The target was a DNA-directed DNA polymerase from Candidatus Nanohaloarchaea.

Target sequence: MGKVLQDRIDEAAEEVKTTIEALNSGNVDVEDLKIYTTLTKPPEEYGSTAPHVEAVKKAEKRGDSIEAETTVDYVITRGGKSISDKAELTKYAENYDAEYYIENQVIPVALRVLKVFGYTKDELKGKGRQSGLGQF

Starting nanobody, numbered sequentially along the chain: EVQLAESGGGLVEPGGSLRLSCAASGRISDLLLVGWGRQAPGKQRELVATIFLGFAKKYVDSVKGRFTISRDNAKNTVYLQMNSLKPEDTAVYYCNALLIGEDERVVDSWGQGTQVTVSS

Predicted complex (target, then binder):
Amino acid sequence: MGKVLQDRIDEAAEEVKTTIEALNSGNVDVEDLKIYTTLTKPPEEYGSTAPHVEAVKKAEKRGDSIEAETTVDYVITRGGKSISDKAELTKYAENYDAEYYIENQVIPVALRVLKVFGYTKDELKGKGRQSGLGQF
Amino acid sequence: EVQLAESGGGLVEPGGSLRLSCAASGRISDLLLVGWGRQAPGKQRELVATIFLGFAKKYVDSVKGRFTISRDNAKNTVYLQMNSLKPEDTAVYYCNALLIGEDERVVDSWGQGTQVTVSS
Repeated sequence: MGKVLQDRIDEAAEEVKTTIEALNSGNVDVEDLKIYTTLTKPPEEYGSTAPHVEAVKKAEKRGDSIEAETTVDYVITRGGKSISDKAELTKYAENYDAEYYIENQVIPVALRVLKVFGYTKDELKGKGRQSGLGQF
Repeated sequence: EVQLAESGGGLVEPGGSLRLSCAASGRISDLLLVGWGRQAPGKQRELVATIFLGFAKKYVDSVKGRFTISRDNAKNTVYLQMNSLKPEDTAVYYCNALLIGEDERVVDSWGQGTQVTVSS
């Protein structure tokens, strides 16, 4: 009997739930949340805002020199009006925006796999969970 | 079709270190959970480390504090840094991924394996 896939799916769902709980509790290291992107041209040559570009602009105001064709890493932090406003190069990030990571990274990837097996967003976020022994 | 390619295995003395790499290639829409399994002679294959989305890491007790899994978010590459290696770590190490192919099917995929041998 080979039902290995369902067991792996259930394990993944538990990892997702644990991850969401850790994000909400502040129990994830900022260094683990960095996003890598290549700065393909000087920041001033970008026609529209992007998180990595705004993070680089902030770093340059702090005295860093960052050349085009450089891969940078940044974190979406708390505070700011937009995702781009919240972005900081990892070395300057003192916190992170848990809701951003949950709603924009964890849930979209998790549900694409897990919804096929009956999991819902609310279940993964811990909403609508049953507690107590009478359930069984 | 998705392929997982391991590298970095070899022969090392007790107390030594190795770094395993796993590159994923092929038609992949998403990677949900990536990890490393190992199979020692005469034993069943066991998962020893997993990583979800580059930051949620889990280890079996026998490797905690000695092994570190990491993921390069700019690439489809996952690493296993193995420190303080013991003869008991001798095994074929396999990369594993729970992923979605381009056909939207969920697949639990394993690589071909790389040998790690720890002996004096």

All structures and binding outcomes here were predicted by computer, not measured.

## Variant 1

L98W+I100M changed two CDR3 residues of the starting design, the first template. L98 had rested on target I9, and I100 on target R112 and V113. Computed binding fell steeply, and the nanobody could not be placed reliably. Tryptophan may have been too bulky, but neither change was tried alone.

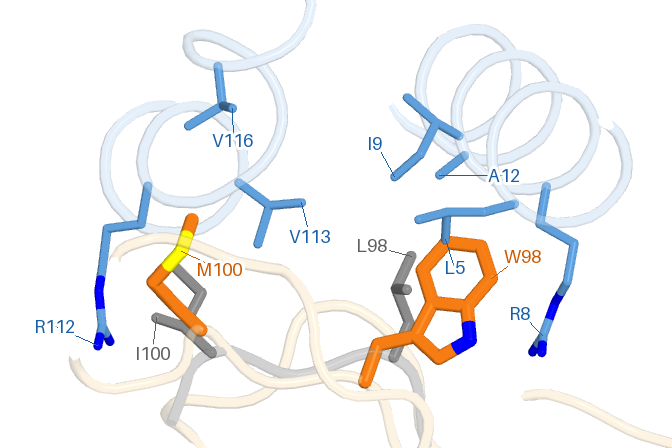
L98W+I100M, with old side chains in gray, new ones in orange and target residues, including I9, R112 and V113, in blue. In every panel, a dashed line is a polar contact in that particular model; the text counts only contacts that most of the models share.

## Variant 2

L33F enlarged a CDR1 leucine that touched target A12. Predicted binding was about level, so the template stayed. The ring only grazed target R8, while binder L98 lost target I9 and binder E104 lost its salt bridge to target R112.

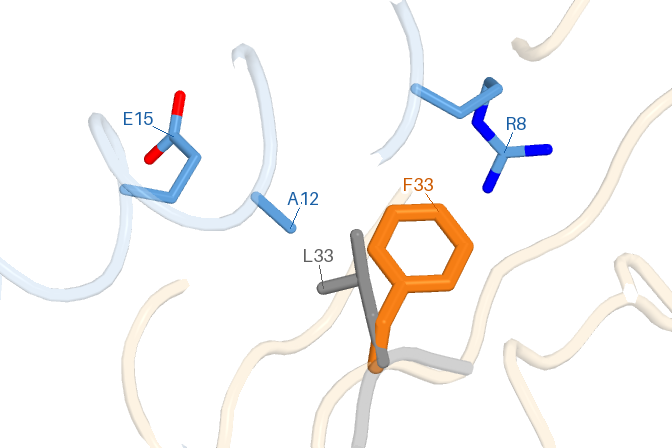
L33F beside target R8, A12 and E15.

## Variant 3

G54K+I100L replaced a CDR2 glycine that brushed target D32 and the isoleucine on target R112 and V113. This variant was expected to be a stronger binder and became the template. K54 hydrogen-bonded to the backbone of target K34, while L100 kept only R112. Binder D30 added packing against that arginine, and binder E104 lost its bridge to it. The hydrogen bond may have helped, though neither change was isolated.

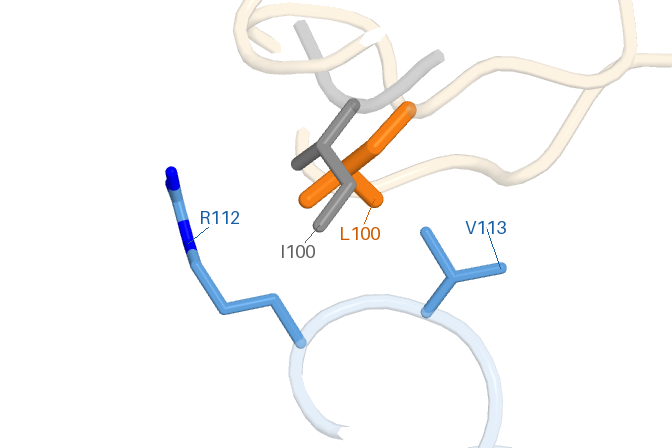
I100L beside target R112 and V113.

## Variant 4

F55N+K57Y+V106I+D108W spanned CDR2 and CDR3. F55 had nestled among target T19, L23, V28, D32 and L33, and K57 had no lasting partner. Binder V106 had touched target V113 and F117, and D108 had paired with target R8. Computed binding dropped sharply, with no dependable pose. Putting a small polar amide into the largely hydrophobic site of F55 was one plausible cause.

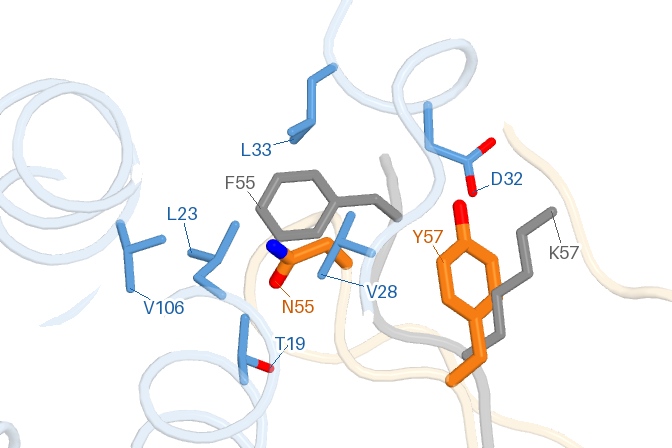
F55N+K57Y laid onto the template's pose, near target T19, L23, D32 and L33.

## Variant 5

D30I removed a CDR1 salt bridge to target R112. Computed binding went up, and the change was carried forward. I30 lay against target V109, R112 and V113, binder F55 reached target V106, and binder E104 regained its bridge to R112. This helix face apparently preferred a hydrophobic partner at position 30, with the charge met from elsewhere.

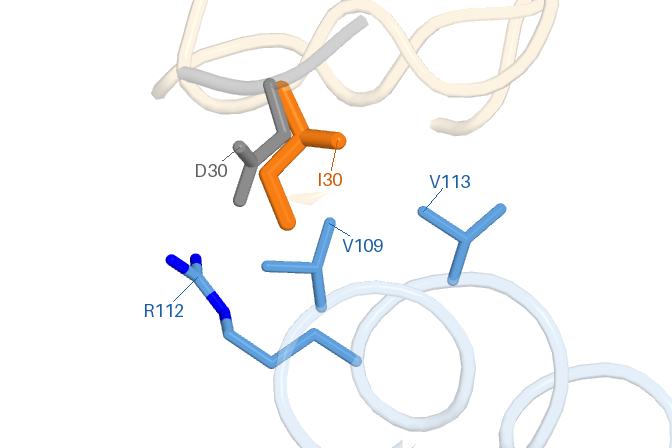
D30I with target V109, R112 and V113.

## Variant 6

I30P+E104Y replaced that isoleucine and the glutamate paired with target R112. The variant was expected to be a much weaker binder. P30 kept R112 but lost both target valines, and Y104 merely skimmed target V116. Reduced packing, the missing salt bridge and proline's backbone constraints could all have contributed.

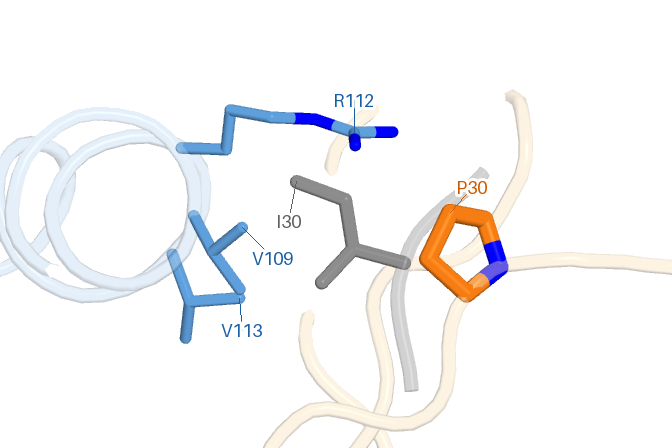
I30P with target V109, R112 and V113.

## Variant 7

In L33R+L53G+F55L+N96D, binder L33 had touched target A12 and E15, L53 had covered target V106 and V109, and F55 had met target T19, D32, L33 and V106. N96 had hydrogen-bonded to target R8. Predicted binding was far weaker.

R33 and D96 formed salt bridges with target E15 and R8 respectively, but R33 also sat near R8's like charge. G53 made no lasting contact, L55 lay on target L33, Y101 and Q105, and binder F52 lost some packing. The new charge pairs probably could not repay the hydrophobic losses in CDR2.

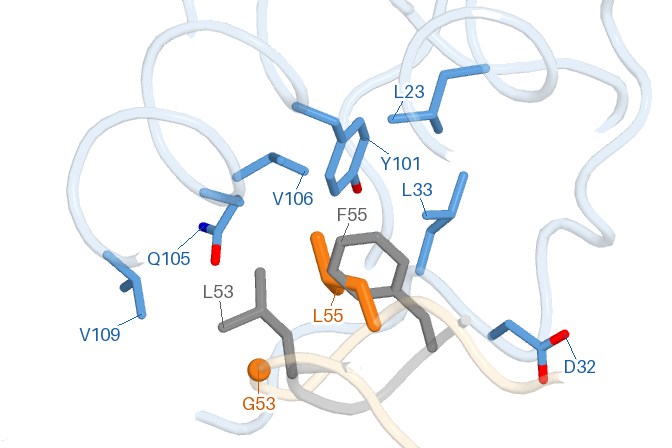
F55L+L53G among target L33, Y101, Q105, V106 and V109.

## Variant 8

F52L+A56H+E104G+D108Y altered the ring on target E15, V16, T19 and V106, the alanine on T19, and the acids paired with target R112 and R8. Computed binding held about steady, and the template remained. L52 lost target V106, H56 added target T18, G104 had no partner, and Y108 leaned on R8. Binder K57 gained a bridge to target D32, while N96 lost its hydrogen bond. Gains and losses may have cancelled.

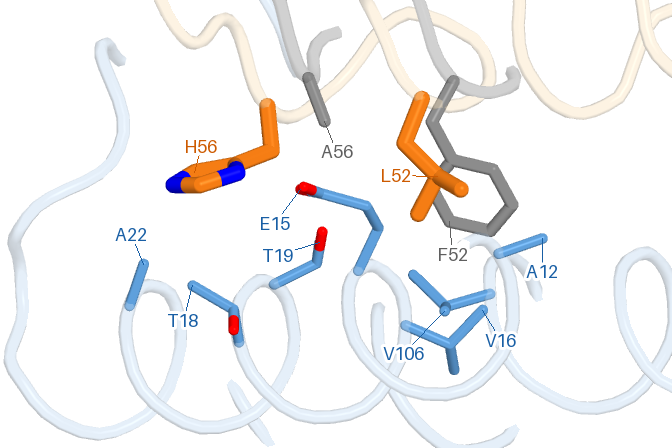
F52L+A56H near target E15, V16, T18, T19 and V106.

## Variant 9

L32I+K58N+N96E+L100Y changed the leucine seated on target V109, A110, V113 and L114, along with the respective partners of target E15, R8 and R112. A far weaker binder was predicted. No trustworthy pose emerged, so contacts could not show which change mattered.

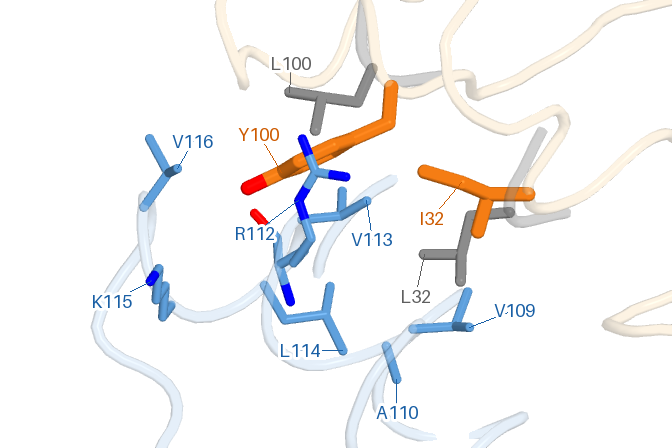
L32I+L100Y laid onto the template's pose, near target V109, A110, R112 and V113.

## Variant 10

In S29D+V34A+K57R+K58R, S29 had lightly touched target R112, K58 had paired with target E15, and V34 and K57 had no stable contacts. Computed binding hardly moved, and nothing was kept. D29 bridged to R112, R57 bridged to target D32, and R58 retained E15. Binder E104 lost R112, so D29 may simply have taken over its role.

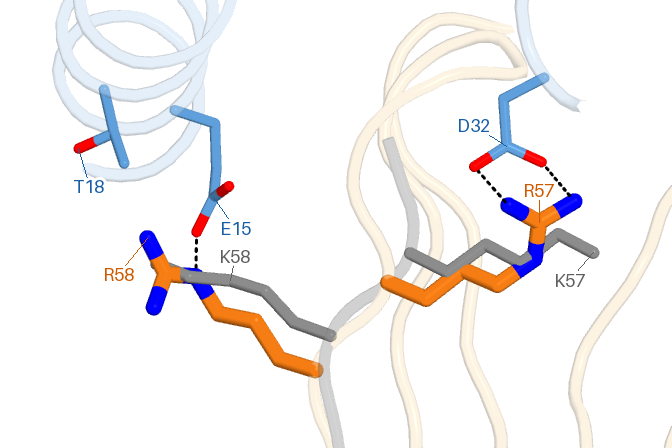
K58R+K57R with target E15, T18 and D32.

## Variant 11

K57R alone replaced the unpartnered CDR2 lysine. The variant was expected to bind about as well as the template, which stayed. R57 again bridged to target D32, perhaps gaining little because both charges had to give up water to pair.

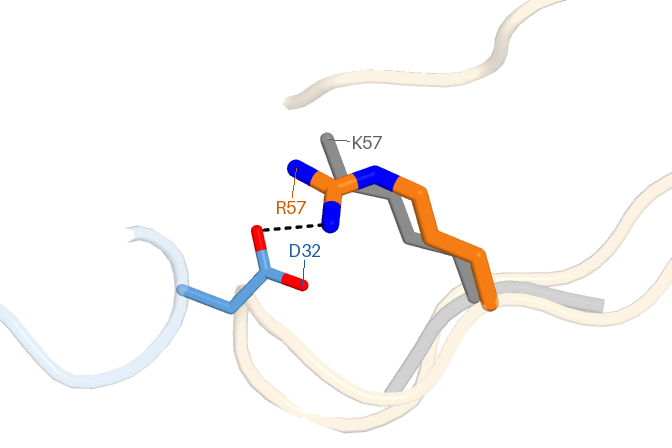
K57R and target D32.

## Variant 12

L32I+K58F changed the leucine on target V109, A110, V113 and L114 and the lysine paired with target E15. Computed binding went down. I32 held only A110 and V113, and neighbouring binder I30 lost both its valine contacts. F58 touched target E15 and T18 but could form no salt bridge. Either isoleucine's branching near the backbone or the lost charge could explain the decline.

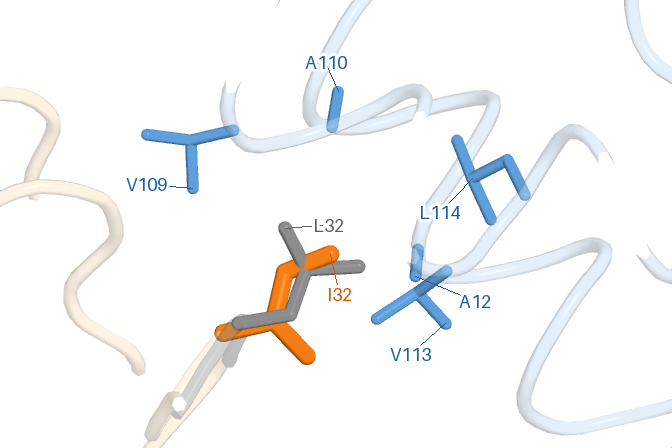
L32I among target V109, A110, V113 and L114.

## Variant 13

I30Q+L33R+N96Y+E104W replaced the isoleucine on target V109, R112 and V113, the leucine on target A12 and E15, and the polar partners of target R8 and R112. Predicted binding fell heavily, and no reliable complex was found. Making two hydrophobic CDR1 contacts polar may have hurt, as may the two bulky rings.

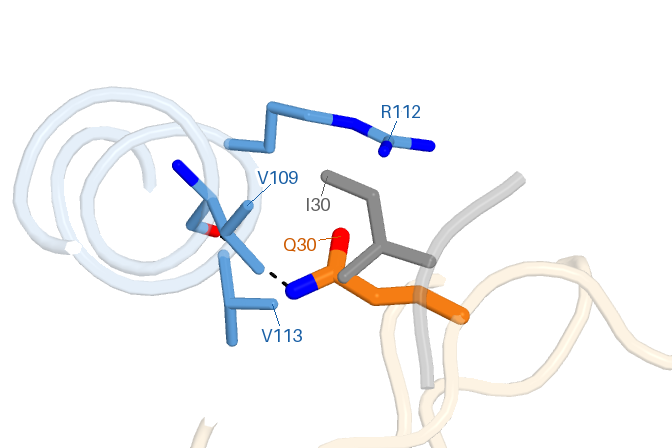
I30Q near target V109, R112 and V113.

## Variant 14

In L33K+A56R+K57R+D108Y, binder L33 had lain on target A12 and E15, and A56 on target T19. K57 had been free, and D108 had bridged to target R8. The variant was expected to be a stronger binder and became the template.

K33 paired with target E15 and R57 with target D32, R56 stayed on T19, and Y108 covered target V4 and R8. Binder F55 added target V28 and binder V106 added target V116, while F52 traded target T19 and V106 for A12. Positive charge plausibly suited the two target acids, but K57R alone had been neutral, so the gain probably needed at least one other change.

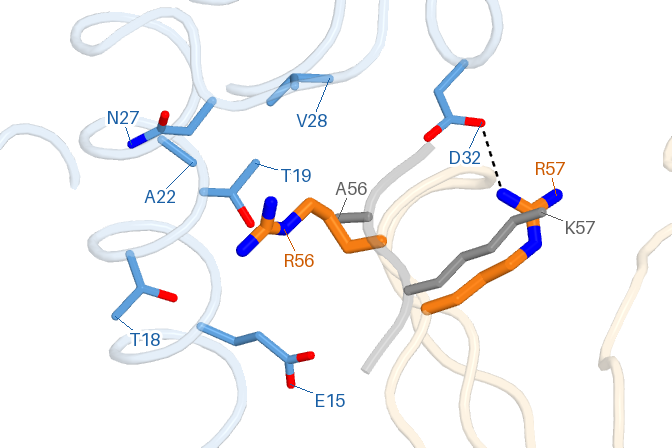
A56R+K57R near target T18, T19, A22 and D32.

## Variant 15

F52H+Y108I replaced the ring on target A12, E15 and V16 and the ring on target V4 and R8. Computed binding went far down. H52 kept only E15, I108 touched target L5 and R8, and binder L53 and F55 each lost some former partners. Since a variant with leucine at 52 had held level, histidine's polarity was a likely problem, though Y108I could have contributed.

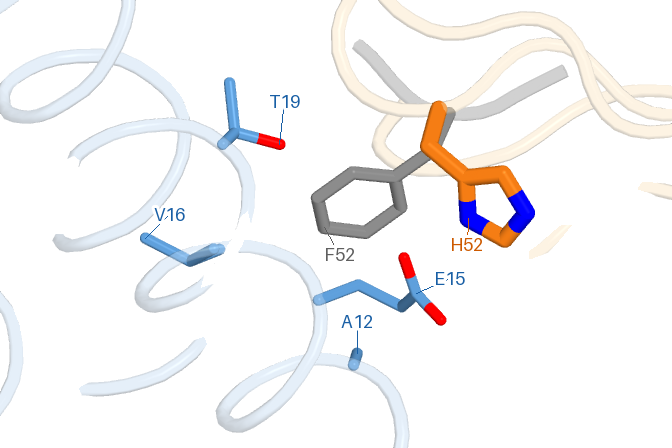
F52H beside target A12, E15, V16 and T19.

## Variant 16

K33L+L100Q changed a lysine paired with target E15 and the leucine on target R112. The prediction was for a weaker binder. Binder L33 touched target E11, and Q100 touched target V113. Binder K54 gained hydrogen bonds, but F55 lost target V28 and D32. The result fitted a useful salt bridge from K33, without separating that from L100Q.

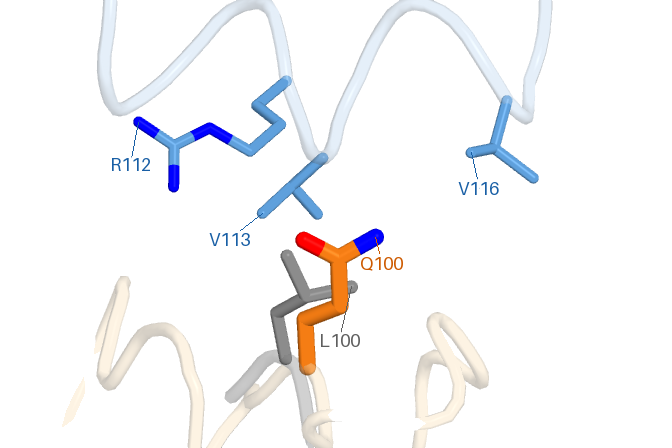
L100Q with target R112, V113 and V116.

## Variant 17

K58L+Y108R replaced the other lysine paired with target E15 and the tyrosine on target V4 and R8. Computed binding declined. The nanobody shifted, with L58 meeting target G132 and L133 and R108 bridging to target E11. Binder I30, L32 and F52 each lost a hydrophobic contact, which may have outweighed the new ones.

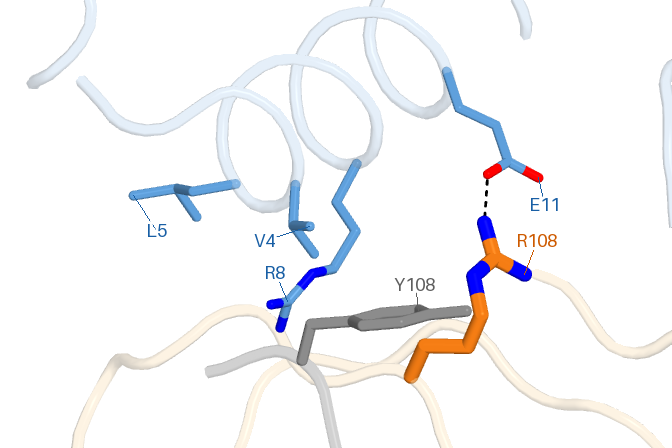
Y108R near target V4, L5, R8 and E11.

## What the predictions favored

Variant 14 was the best design and was expected to be a much stronger binder than the start. It carried D30I+L33K+G54K+A56R+K57R+I100L+D108Y, and its interface was modelled with confidence.

Final sequence: EVQLAESGGGLVEPGGSLRLSCAASGRISILLKVGWGRQAPGKQRELVATIFLKFRRKYVDSVKGRFTISRDNAKNTVYLQMNSLKPEDTAVYYCNALLLGEDERVVYSWGQGTQVTVSS

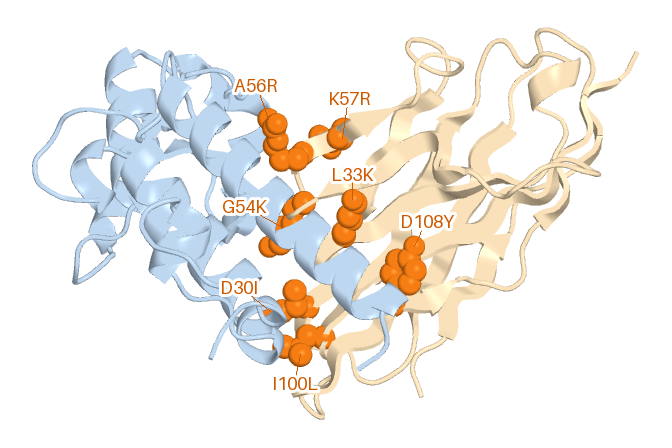
The final complex, with the target pale blue, the binder pale orange and side chains that differ from the start as orange spheres.

The predictions favored hydrophobic cover on the target's helices. Binder I30, L32, L53 and V106 covered the stretch from target V106 to F117, F52 lay on target A12 and V16, and F55 sat among target T19, V28 and L33. Isoleucine at 30 had the clearest support, as the only change to raise computed binding alone. In CDR3, leucines at 98 and 100 met target I9 and R112, and tyrosine at 108 met target V4 and R8.

Around that core, the predictions favored positive side chains at binder positions 33 and 58, facing target E15, although an extra salt bridge elsewhere was no guarantee of a gain. The changes to avoid, all inferred from combined variants, were proline or polar residues at 30, isoleucine at 32, histidine at 52, smaller side chains at 53 and 55, loss of charge at 58, and large rings at 98 or 100.